# Shaping a minibinder against a Vibrio DUF2513 protein

Our target is a DUF2513 domain-containing protein from Vibrio. The site lies toward its C-terminal end, across helical segments and the loop between them.

Here is the target: MKIELDYLRQLLDVFLESPRAFITIKDWEESGITVDSPDEDIFDDRFIFHVSLLVENKLISNSSLENSSLKSIGIDVGNSNYHSWWEVDIRLTQDGHDFAKLLHQNEVFENLKSNFREFPFQVMLDAGKSLATAIMKNKVKELTGFTE

And here is our starting minibinder: HNEEEIAEIDFEIFIVRQLIRLFQRIIDRARREERRGPGSARARRFAALAPKARRQIPNLRRQLAELQERRRRAAQ

Backbone model:
């Protein structure tokens, strides 16, 4: 499955739009995100793939700042026919907030989608940070009148 | 008349140049990792990325040339 930046931005927006410090998986579900596959009693593949990226890259954690596994955020994916989730308070880490801001910069977001779609997530993240930094530095030069 | 259009084109040129630079860094990183650890997991990972990056650069250079031509026309 390929990374969908629009979907990642949608997942992260639930945190940004919440009046609370934390969300739960139920908040994602109530926002219109499909969590469970309706016909197979398993996780929706798109959901589990992208949430796994968030945990793996330490962009989200529970309220105890733990993010070493999907269980830290209330997800259990069994070896066989078993899957379940329960409500755990989930937060954006500092890296998670920085990534969410990155995806809300249109120039970064669109260029990551167009040029880095087939690259690993960490390469895409690093490229996005570099591009955002370059844009910021370019704007500072314009505002200060510095040309060299 | 054309100052706003030229400024927009110059920003697009800036972005395309940054993208070329980012892909060039991936290619350079692949060379560096192969030198540091031939056949290592890290060297193999970047070696797999380098062809993807090399394929992007010609497309971006074509975009750059098109933007530079548009800038020339807007400056007339």
């Amino acid at each position: 499955m390929k990374i969908e930046l629009d979907y990642l931005r949608q997942l992260l927006d639930v945190f940004l739009e919440s009046p609370r410090a934390f969300i739960t998986i139920k908040d994602w579900e109530e926002s219109g995100i499909t969590v469970d596959s309706p016909d197979e009693d398993i996780f929706d593949d798109r959901f589990i793939f992208h949430v796994s990226l968030l945990v793996e890259n330490k962009l989200i954690s529970n309220s105890s700042l733990e993010n070493s596994s999907l269980k830290s955020i209330g997800i259990d994916v069994g070896n066989s026919n078993y899957h379940s989730w329960w409500e755990v308070d989930i937060r954006l880490t500092q890296d998670g907030h920085d990534f969410a801001k990155l995806l809300h910069q249109n120039e970064v977001f669109e260029n990551l989608k167009s040029n880095f779609r087939e690259f690993p997530f960490q390469v895409m993240l690093d490229a996005g940070k570099s591009l955002a930094t370059a844009i910021m530095k370019n704007k500072v030069k314009e505002l200060t009148g510095f040309t060299e | 008349h054309n100052e706003e259009e030229i400024a927009e084109i110059d920003f697009e040129i800036f972005i395309v140049r940054q993208l070329i630079r980012l892909f060039q860094r991936i290619i350079d990183r692949a060379r560096r990792e192969e030198r540091r650890g031939p056949g290592s997991a890290r060297a193999r990972r970047f070696a797999a990325l380098a062809p993807k990056a090399r394929r992007q650069i010609p497309n971006l250079r074509r975009q750059l040339a098109e933007l530079q031509e548009r800038r020339r026309r807007a400056a007339q």

Every structure and binding effect we will see is predicted rather than measured. The binder has 76 residues, so any residue numbered above 100 is the target's. Each design builds on the best so far, which we call the working design.

## Helix 1 and the loop-facing side of helix 2

We begin with F14M/I26P/L49F. The binder's Phe14 rests on Ala134, Ile135 and Asn138, Ile26 grazes Phe119 and Val123, and Leu49 meets Pro120. According to the structural model, these mutations greatly decrease binding. Met14 keeps its partners and Phe49 gains some, so I suspect Pro26, which loses contact and may distort helix 1.

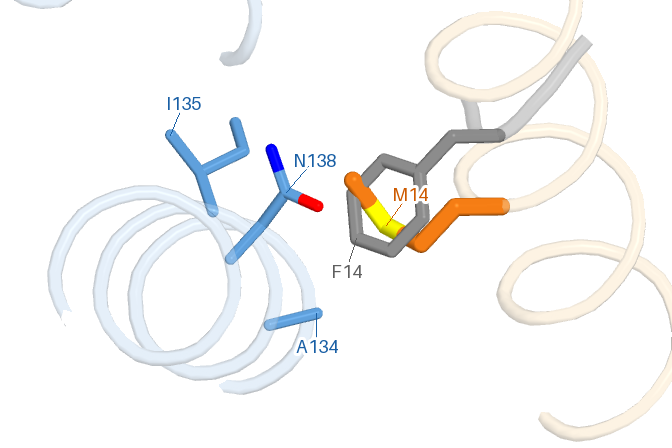
F14M beside Ala134, Ile135 and Asn138, with the old side chain gray, the new orange and target residues blue. Dashes in these pictures mark polar contacts in a single prediction; the discussion ignores those that don't recur across predictions.

In I15Q/L19A/F23L, Ile15 starts against Ile135, Leu19 against Asn111, and Phe23 against Asn115, Phe116 and Phe119. Here's what the trio does: it sharply lowers predicted affinity. Gln15 hydrogen-bonds to Glu107's backbone, Ala19 meets Asn115, and Leu23 loses it. Polar bonding probably cannot repay the lost hydrophobic bulk.

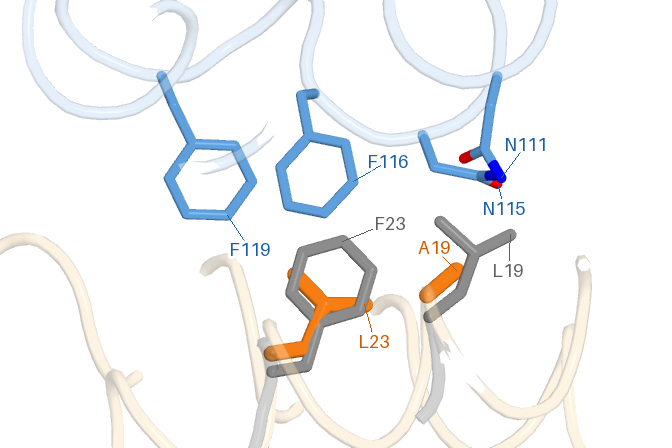
F23L/L19A beside Asn111, Asn115, Phe116 and Phe119.

Consider F14L/A53T, which replaces the ring on Ala134, Ile135 and Asn138 and an alanine brushing Phe119. It worsens modelled binding. Leu14 keeps only Asn138, while Thr53 stays peripheral. Lost packing may matter, but either mutation could be responsible.

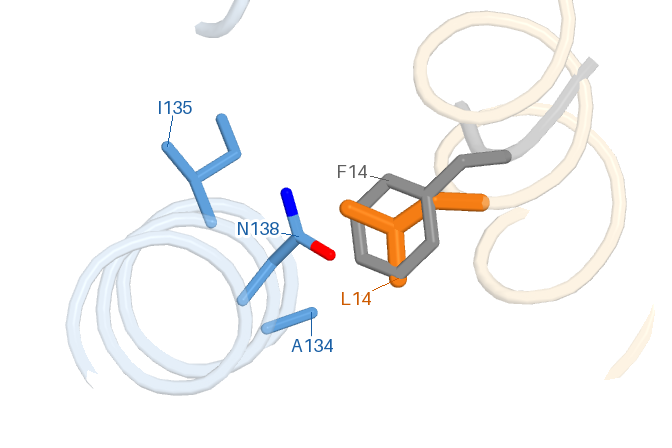
F14L beside Ala134, Ile135 and Asn138.

L19Y/R25V/K52F changes Leu19 on Asn111, Arg25 near Ser130, and Lys52, which touches Phe119 and hydrogen-bonds to Glu107's neighbour across the site, the loop residue Glu118, through its backbone. Compared with the working design, this binder shows a large loss of predicted affinity. No reliable pose emerges, so crowding by tyrosine is only a guess.

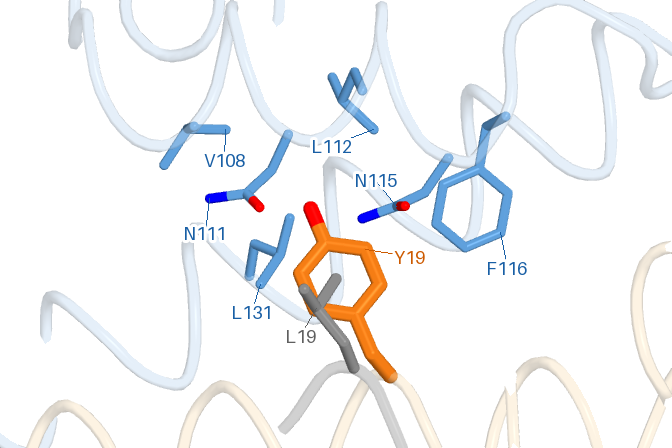
L19Y beside Asn111, Phe116 and Leu131.

Next, L49Q/A53S makes two helix 2 residues polar: Leu49 on Pro120 and Ala53 near Phe119. Carrying both, the binder is essentially unchanged in computed binding. Gln49 leans on Phe119 and Ser53 hardly reaches it, suggesting that this edge tolerates some polarity.

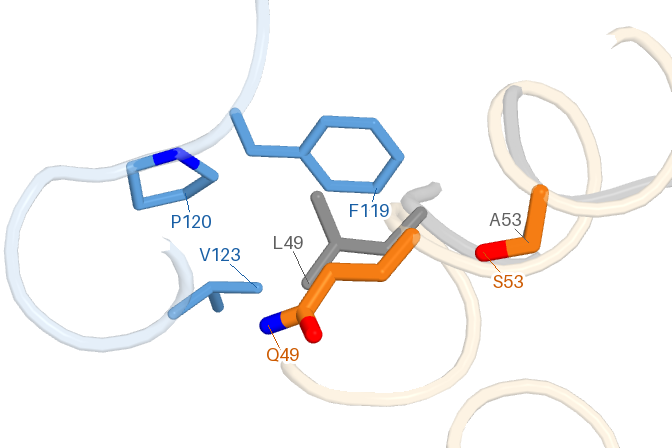
L49Q/A53S beside Phe119, Pro120 and Val123.

L19N/F23V alters Leu19 on Asn111 and Phe23 on Asn115, Phe116 and Phe119. In the model, it strongly decreases binding. The binder cannot be placed with confidence, though both mutations plausibly remove nonpolar surface that the target's rings need.

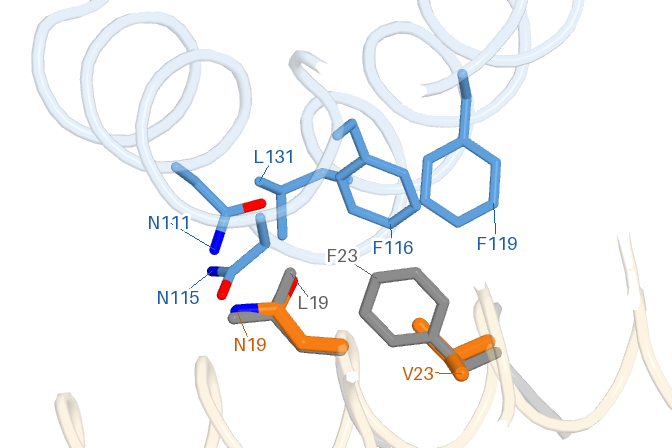
L19N/F23V beside Asn111, Phe116 and Phe119.

What does F14W/L49H do, enlarging the ring on Ala134, Ile135 and Asn138 and replacing the leucine on Pro120? It lowers predicted affinity steeply. Trp14 keeps those partners and His49 adds Val123, but Gln18 loses Ala134 and Leu22 loses Phe116. Perhaps the larger rings shift helix 1.

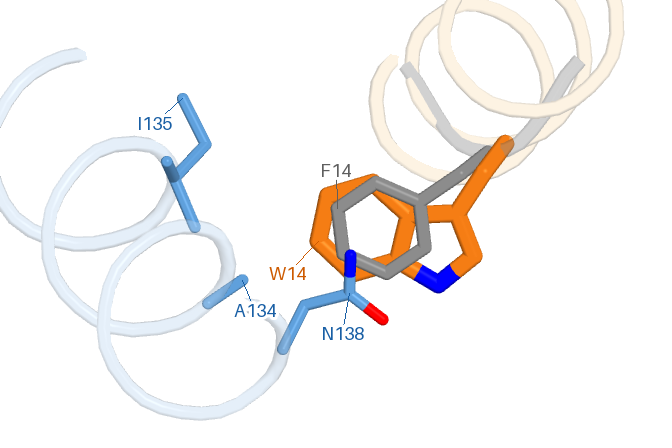
F14W beside Ala134, Ile135 and Asn138.

Take F14W/F23S, which pairs that same enlargement with removing the ring on Asn115, Phe116 and Phe119. Expected binding worsens greatly. There is no dependable pose, but serine seems a poor cover for two target phenylalanines.

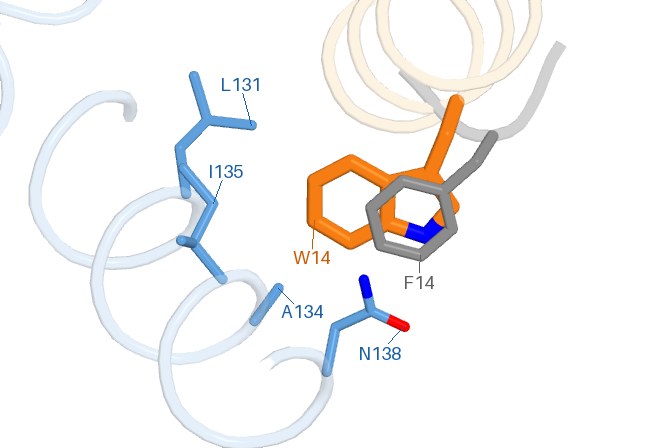
F14W beside Leu131, Ala134, Ile135 and Asn138.

F14I/L49P/K52R changes Phe14 on its Ile135 patch, Leu49 on Pro120, and Lys52 on Glu118 and Phe119. Against the working design, we see a loss of predicted affinity. Ile14 holds only Asn138, Pro49 meets Phe119, and Arg52 keeps both neighbours without the hydrogen bond. Proline may also strain helix 2.

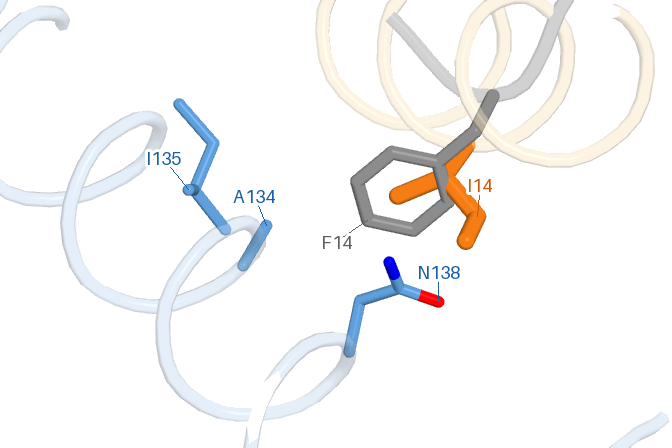
F14I beside Ala134, Ile135 and Asn138.

## Around the target's Asn115 and Ile135

In L22F/L49F/L60W, three leucines become aromatic: Leu22 on Phe116 and Ala127, Leu49 on Pro120, and Leu60 skimming Asn115. This binder is badly impaired in modelled binding. Phe22 adds Val123, Asp126 and Ser130, Phe49 adds Val123, and Trp60 meets Asn115. Yet Leu19 loses Asn111 and Phe23 loses Asn115, so the bulk may displace existing packing.

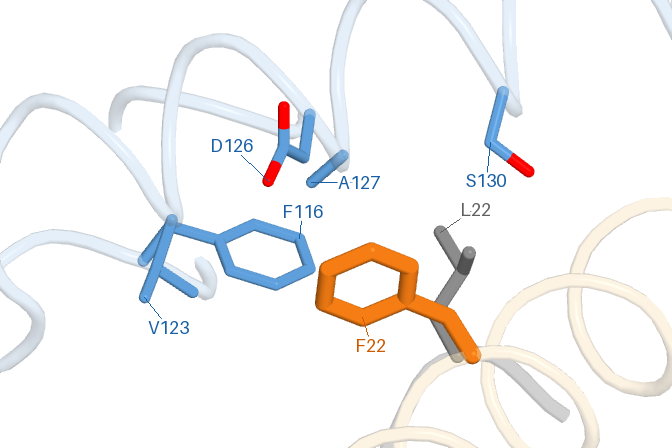
L22F beside Phe116, Val123, Asp126, Ala127 and Ser130.

I15Y/L49M replaces Ile15 on Ile135 and Leu49 on Pro120. According to the prediction, it greatly decreases binding. The pose is too uncertain to read, although tyrosine may be too large for position 15.

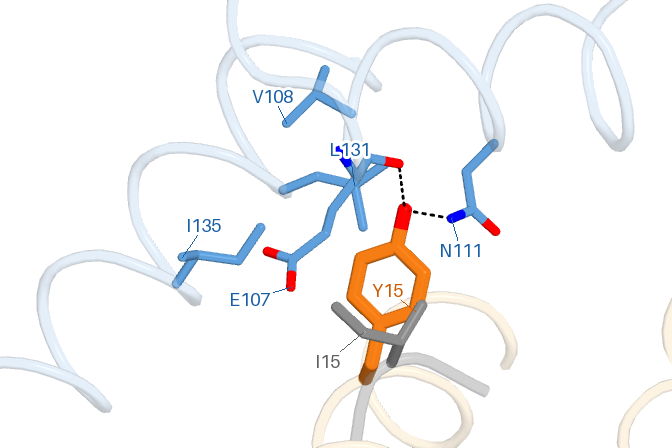
I15Y beside Glu107, Leu131 and Ile135.

F14H/L19S/Q56I changes Phe14 on the Ile135 patch, Leu19 on Asn111, and Gln56 at the fringe of Asn115. Here's the effect: computed affinity falls a long way. With no trustworthy pose, I can only suggest that helix 1 gives up too much hydrophobic surface.

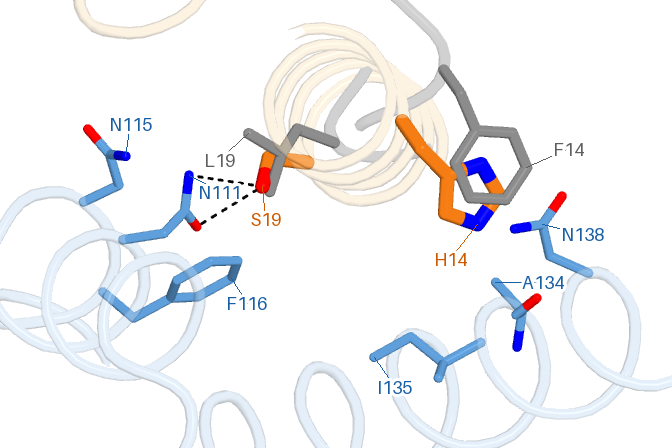
F14H/L19S beside Asn111, Phe116, Ala134 and Ile135.

Consider F11L/Q56M/L60N, where Phe11 lies on Glu107 and Ile135, while Gln56 and Leu60 scarcely reach Asn115. It improves predicted binding, and all three mutations enter the working design. Leu11 keeps Ile135, Met56 lies against Asn115, and Asn60 hydrogen-bonds to it. Ile15 also gains Glu107 and Asn111, and Leu19 gains Phe116. A smaller residue may let helix 1 settle while an amide suits Asn115, but we cannot separate their contributions.

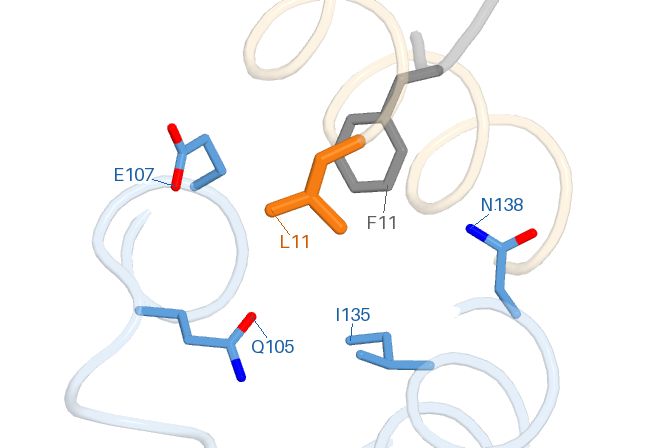
F11L beside Glu107 and Ile135.

## Helix 1 near Glu107, helix 2 near Phe119

E8K/L19K/F23I alters Glu8 near Glu107, Leu19 on Asn111 and Phe116, and Phe23 on Asn115, Phe116 and Phe119. Compared with the new working design, it shows a large loss of modelled affinity. No convincing pose appears. Burying a charge at position 19 could outweigh any attraction between Lys8 and Glu107.

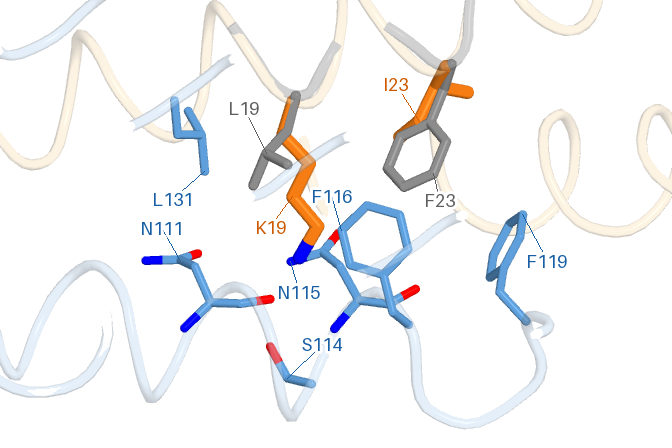
L19K/F23I, laid onto the earlier design's pose, beside Asn111, Phe116 and Phe119.

L11N/I15Y replaces Leu11 on Ile135 and Ile15, now nestled among Glu107, Val108, Asn111 and Leu131. Carrying these, the binder is severely impaired in predicted binding. Asn11 only grazes Glu107, while Tyr15 touches Glu107 and Ile135, apparently unable to sit where isoleucine does.

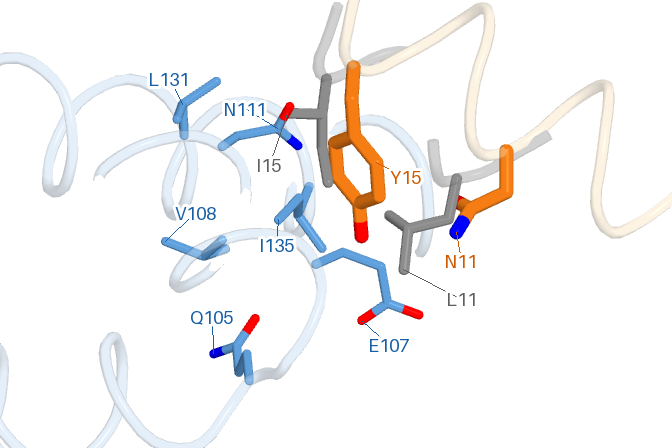
I15Y/L11N beside Glu107, Val108, Leu131 and Ile135.

F14I/K52F/A53Y changes Phe14 on the Ile135 patch, Lys52 on Glu118 and Phe119, and Ala53 near Phe119. The model says binding decreases greatly. Two adjacent rings might crowd the target's loop, but there are no reliable contacts to confirm that.

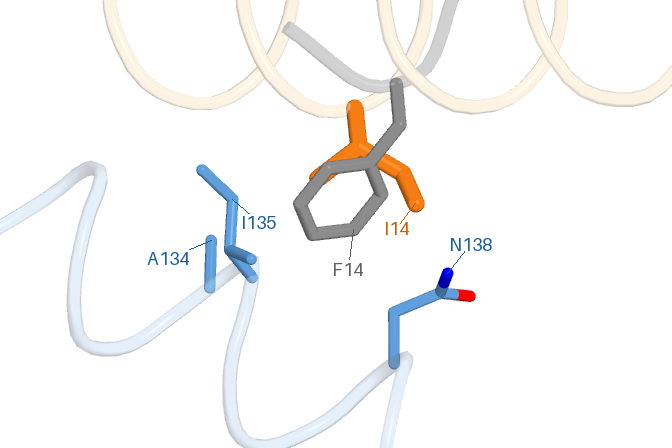
F14I beside Ala134, Ile135 and Asn138.

L11Q/I15R/N60F swaps Leu11 on Ile135, Ile15 by Val108 and Leu131, and Asn60, bonded to Asn115. Here's what that does: it sharply lowers expected affinity. Gln11 hydrogen-bonds to Glu142, Arg15 forms a salt bridge with Glu107, and Phe60 merely touches Asn115. The new polar pairs probably fail to replace the lost nonpolar packing.

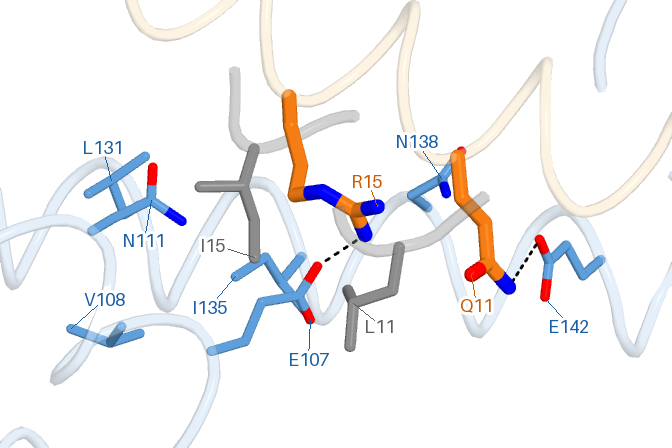
I15R/L11Q beside Glu107, Ile135 and Glu142.

Now take F14L/K52L. Phe14 covers Ala134, Ile135 and Asn138, while Lys52 touches Phe119 and bonds to Glu118's backbone. The pair improves modelled binding and joins the working design. Leu14 keeps all three partners, Leu52 lies against Glu118 and Phe119 without the bond, and Gln18 gains a hydrogen bond to Ser130. Leucine may suit Phe119's ring better than lysine does. Remember that F14L fares worse alongside A53T in the starting binder, so the accompanying mutations seem to matter.

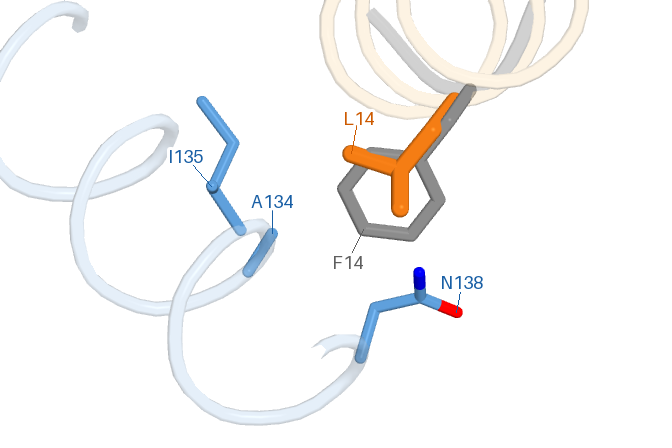
F14L beside Ala134, Ile135 and Asn138.

I15F/L49Q changes Ile15, among Glu107, Val108, Asn111 and Leu131, and Leu49, now on Phe119, Pro120 and Val123. Relative to the working design, it shows a large loss of predicted affinity. Phe15 loses Glu107, Gln49 nearly lets go, and the binder's Glu12 approaches the like-charged Glu107. Since an earlier design tolerates L49Q, I suspect the ring, although the background differs.

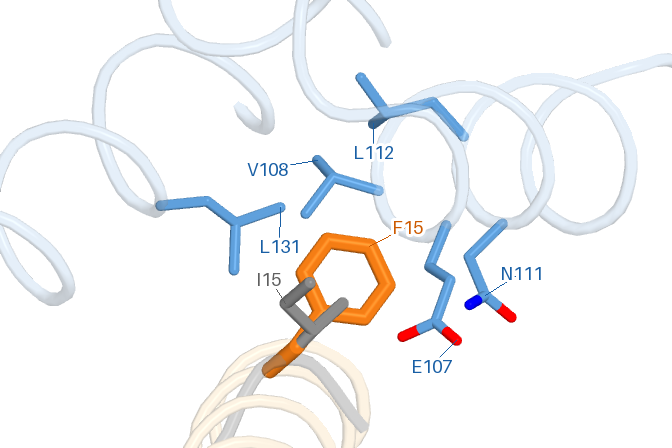
I15F beside Glu107, Val108, Asn111 and Leu131.

## The whole interface

The best design carries F11L/F14L/K52L/Q56M/L60N. It has a confidently modelled interface and is predicted to bind far better than the start.

Its sequence: HNEEEIAEIDLEILIVRQLIRLFQRIIDRARREERRGPGSARARRFAALAPLARRMIPNNRRQLAELQERRRRAAQ

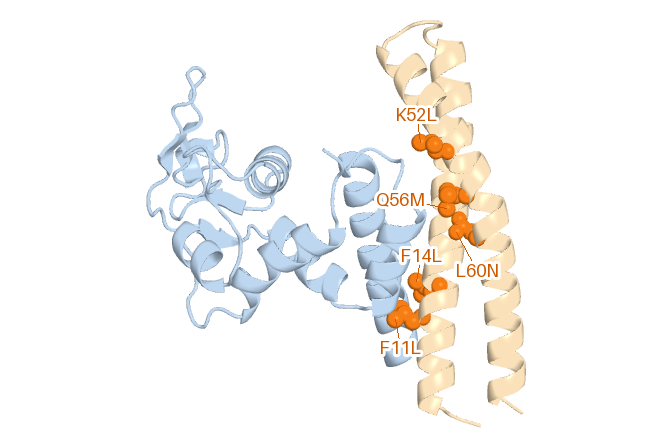
The final complex, target pale blue and binder pale orange, with side chains that differ from the start as orange spheres.

So what does this target want? On helix 1, the predictions favor medium-sized hydrophobic side chains: Leu11 and Leu14 around Ile135, Ile15 against Val108 and Leu131, and Leu19 and Leu22 on Phe116. Phe23 adds a ring against Phe116 and Phe119.

On helix 2, they favor Leu49 and Leu52 along the target's loop and Met56 on Asn115. Amides supply the hydrogen bonds: Gln18 to Ser130, Asn60 to Asn115, and Gln63 to Asn111.

The predictions disfavor designs with aromatic or polar residues at 15, replacements for Leu19, smaller residues at 23, tryptophan at 14, or proline within a helix. Because the mutations always come in groups, these preferences are inferences, but together they point to snug nonpolar packing over added bulk or charge.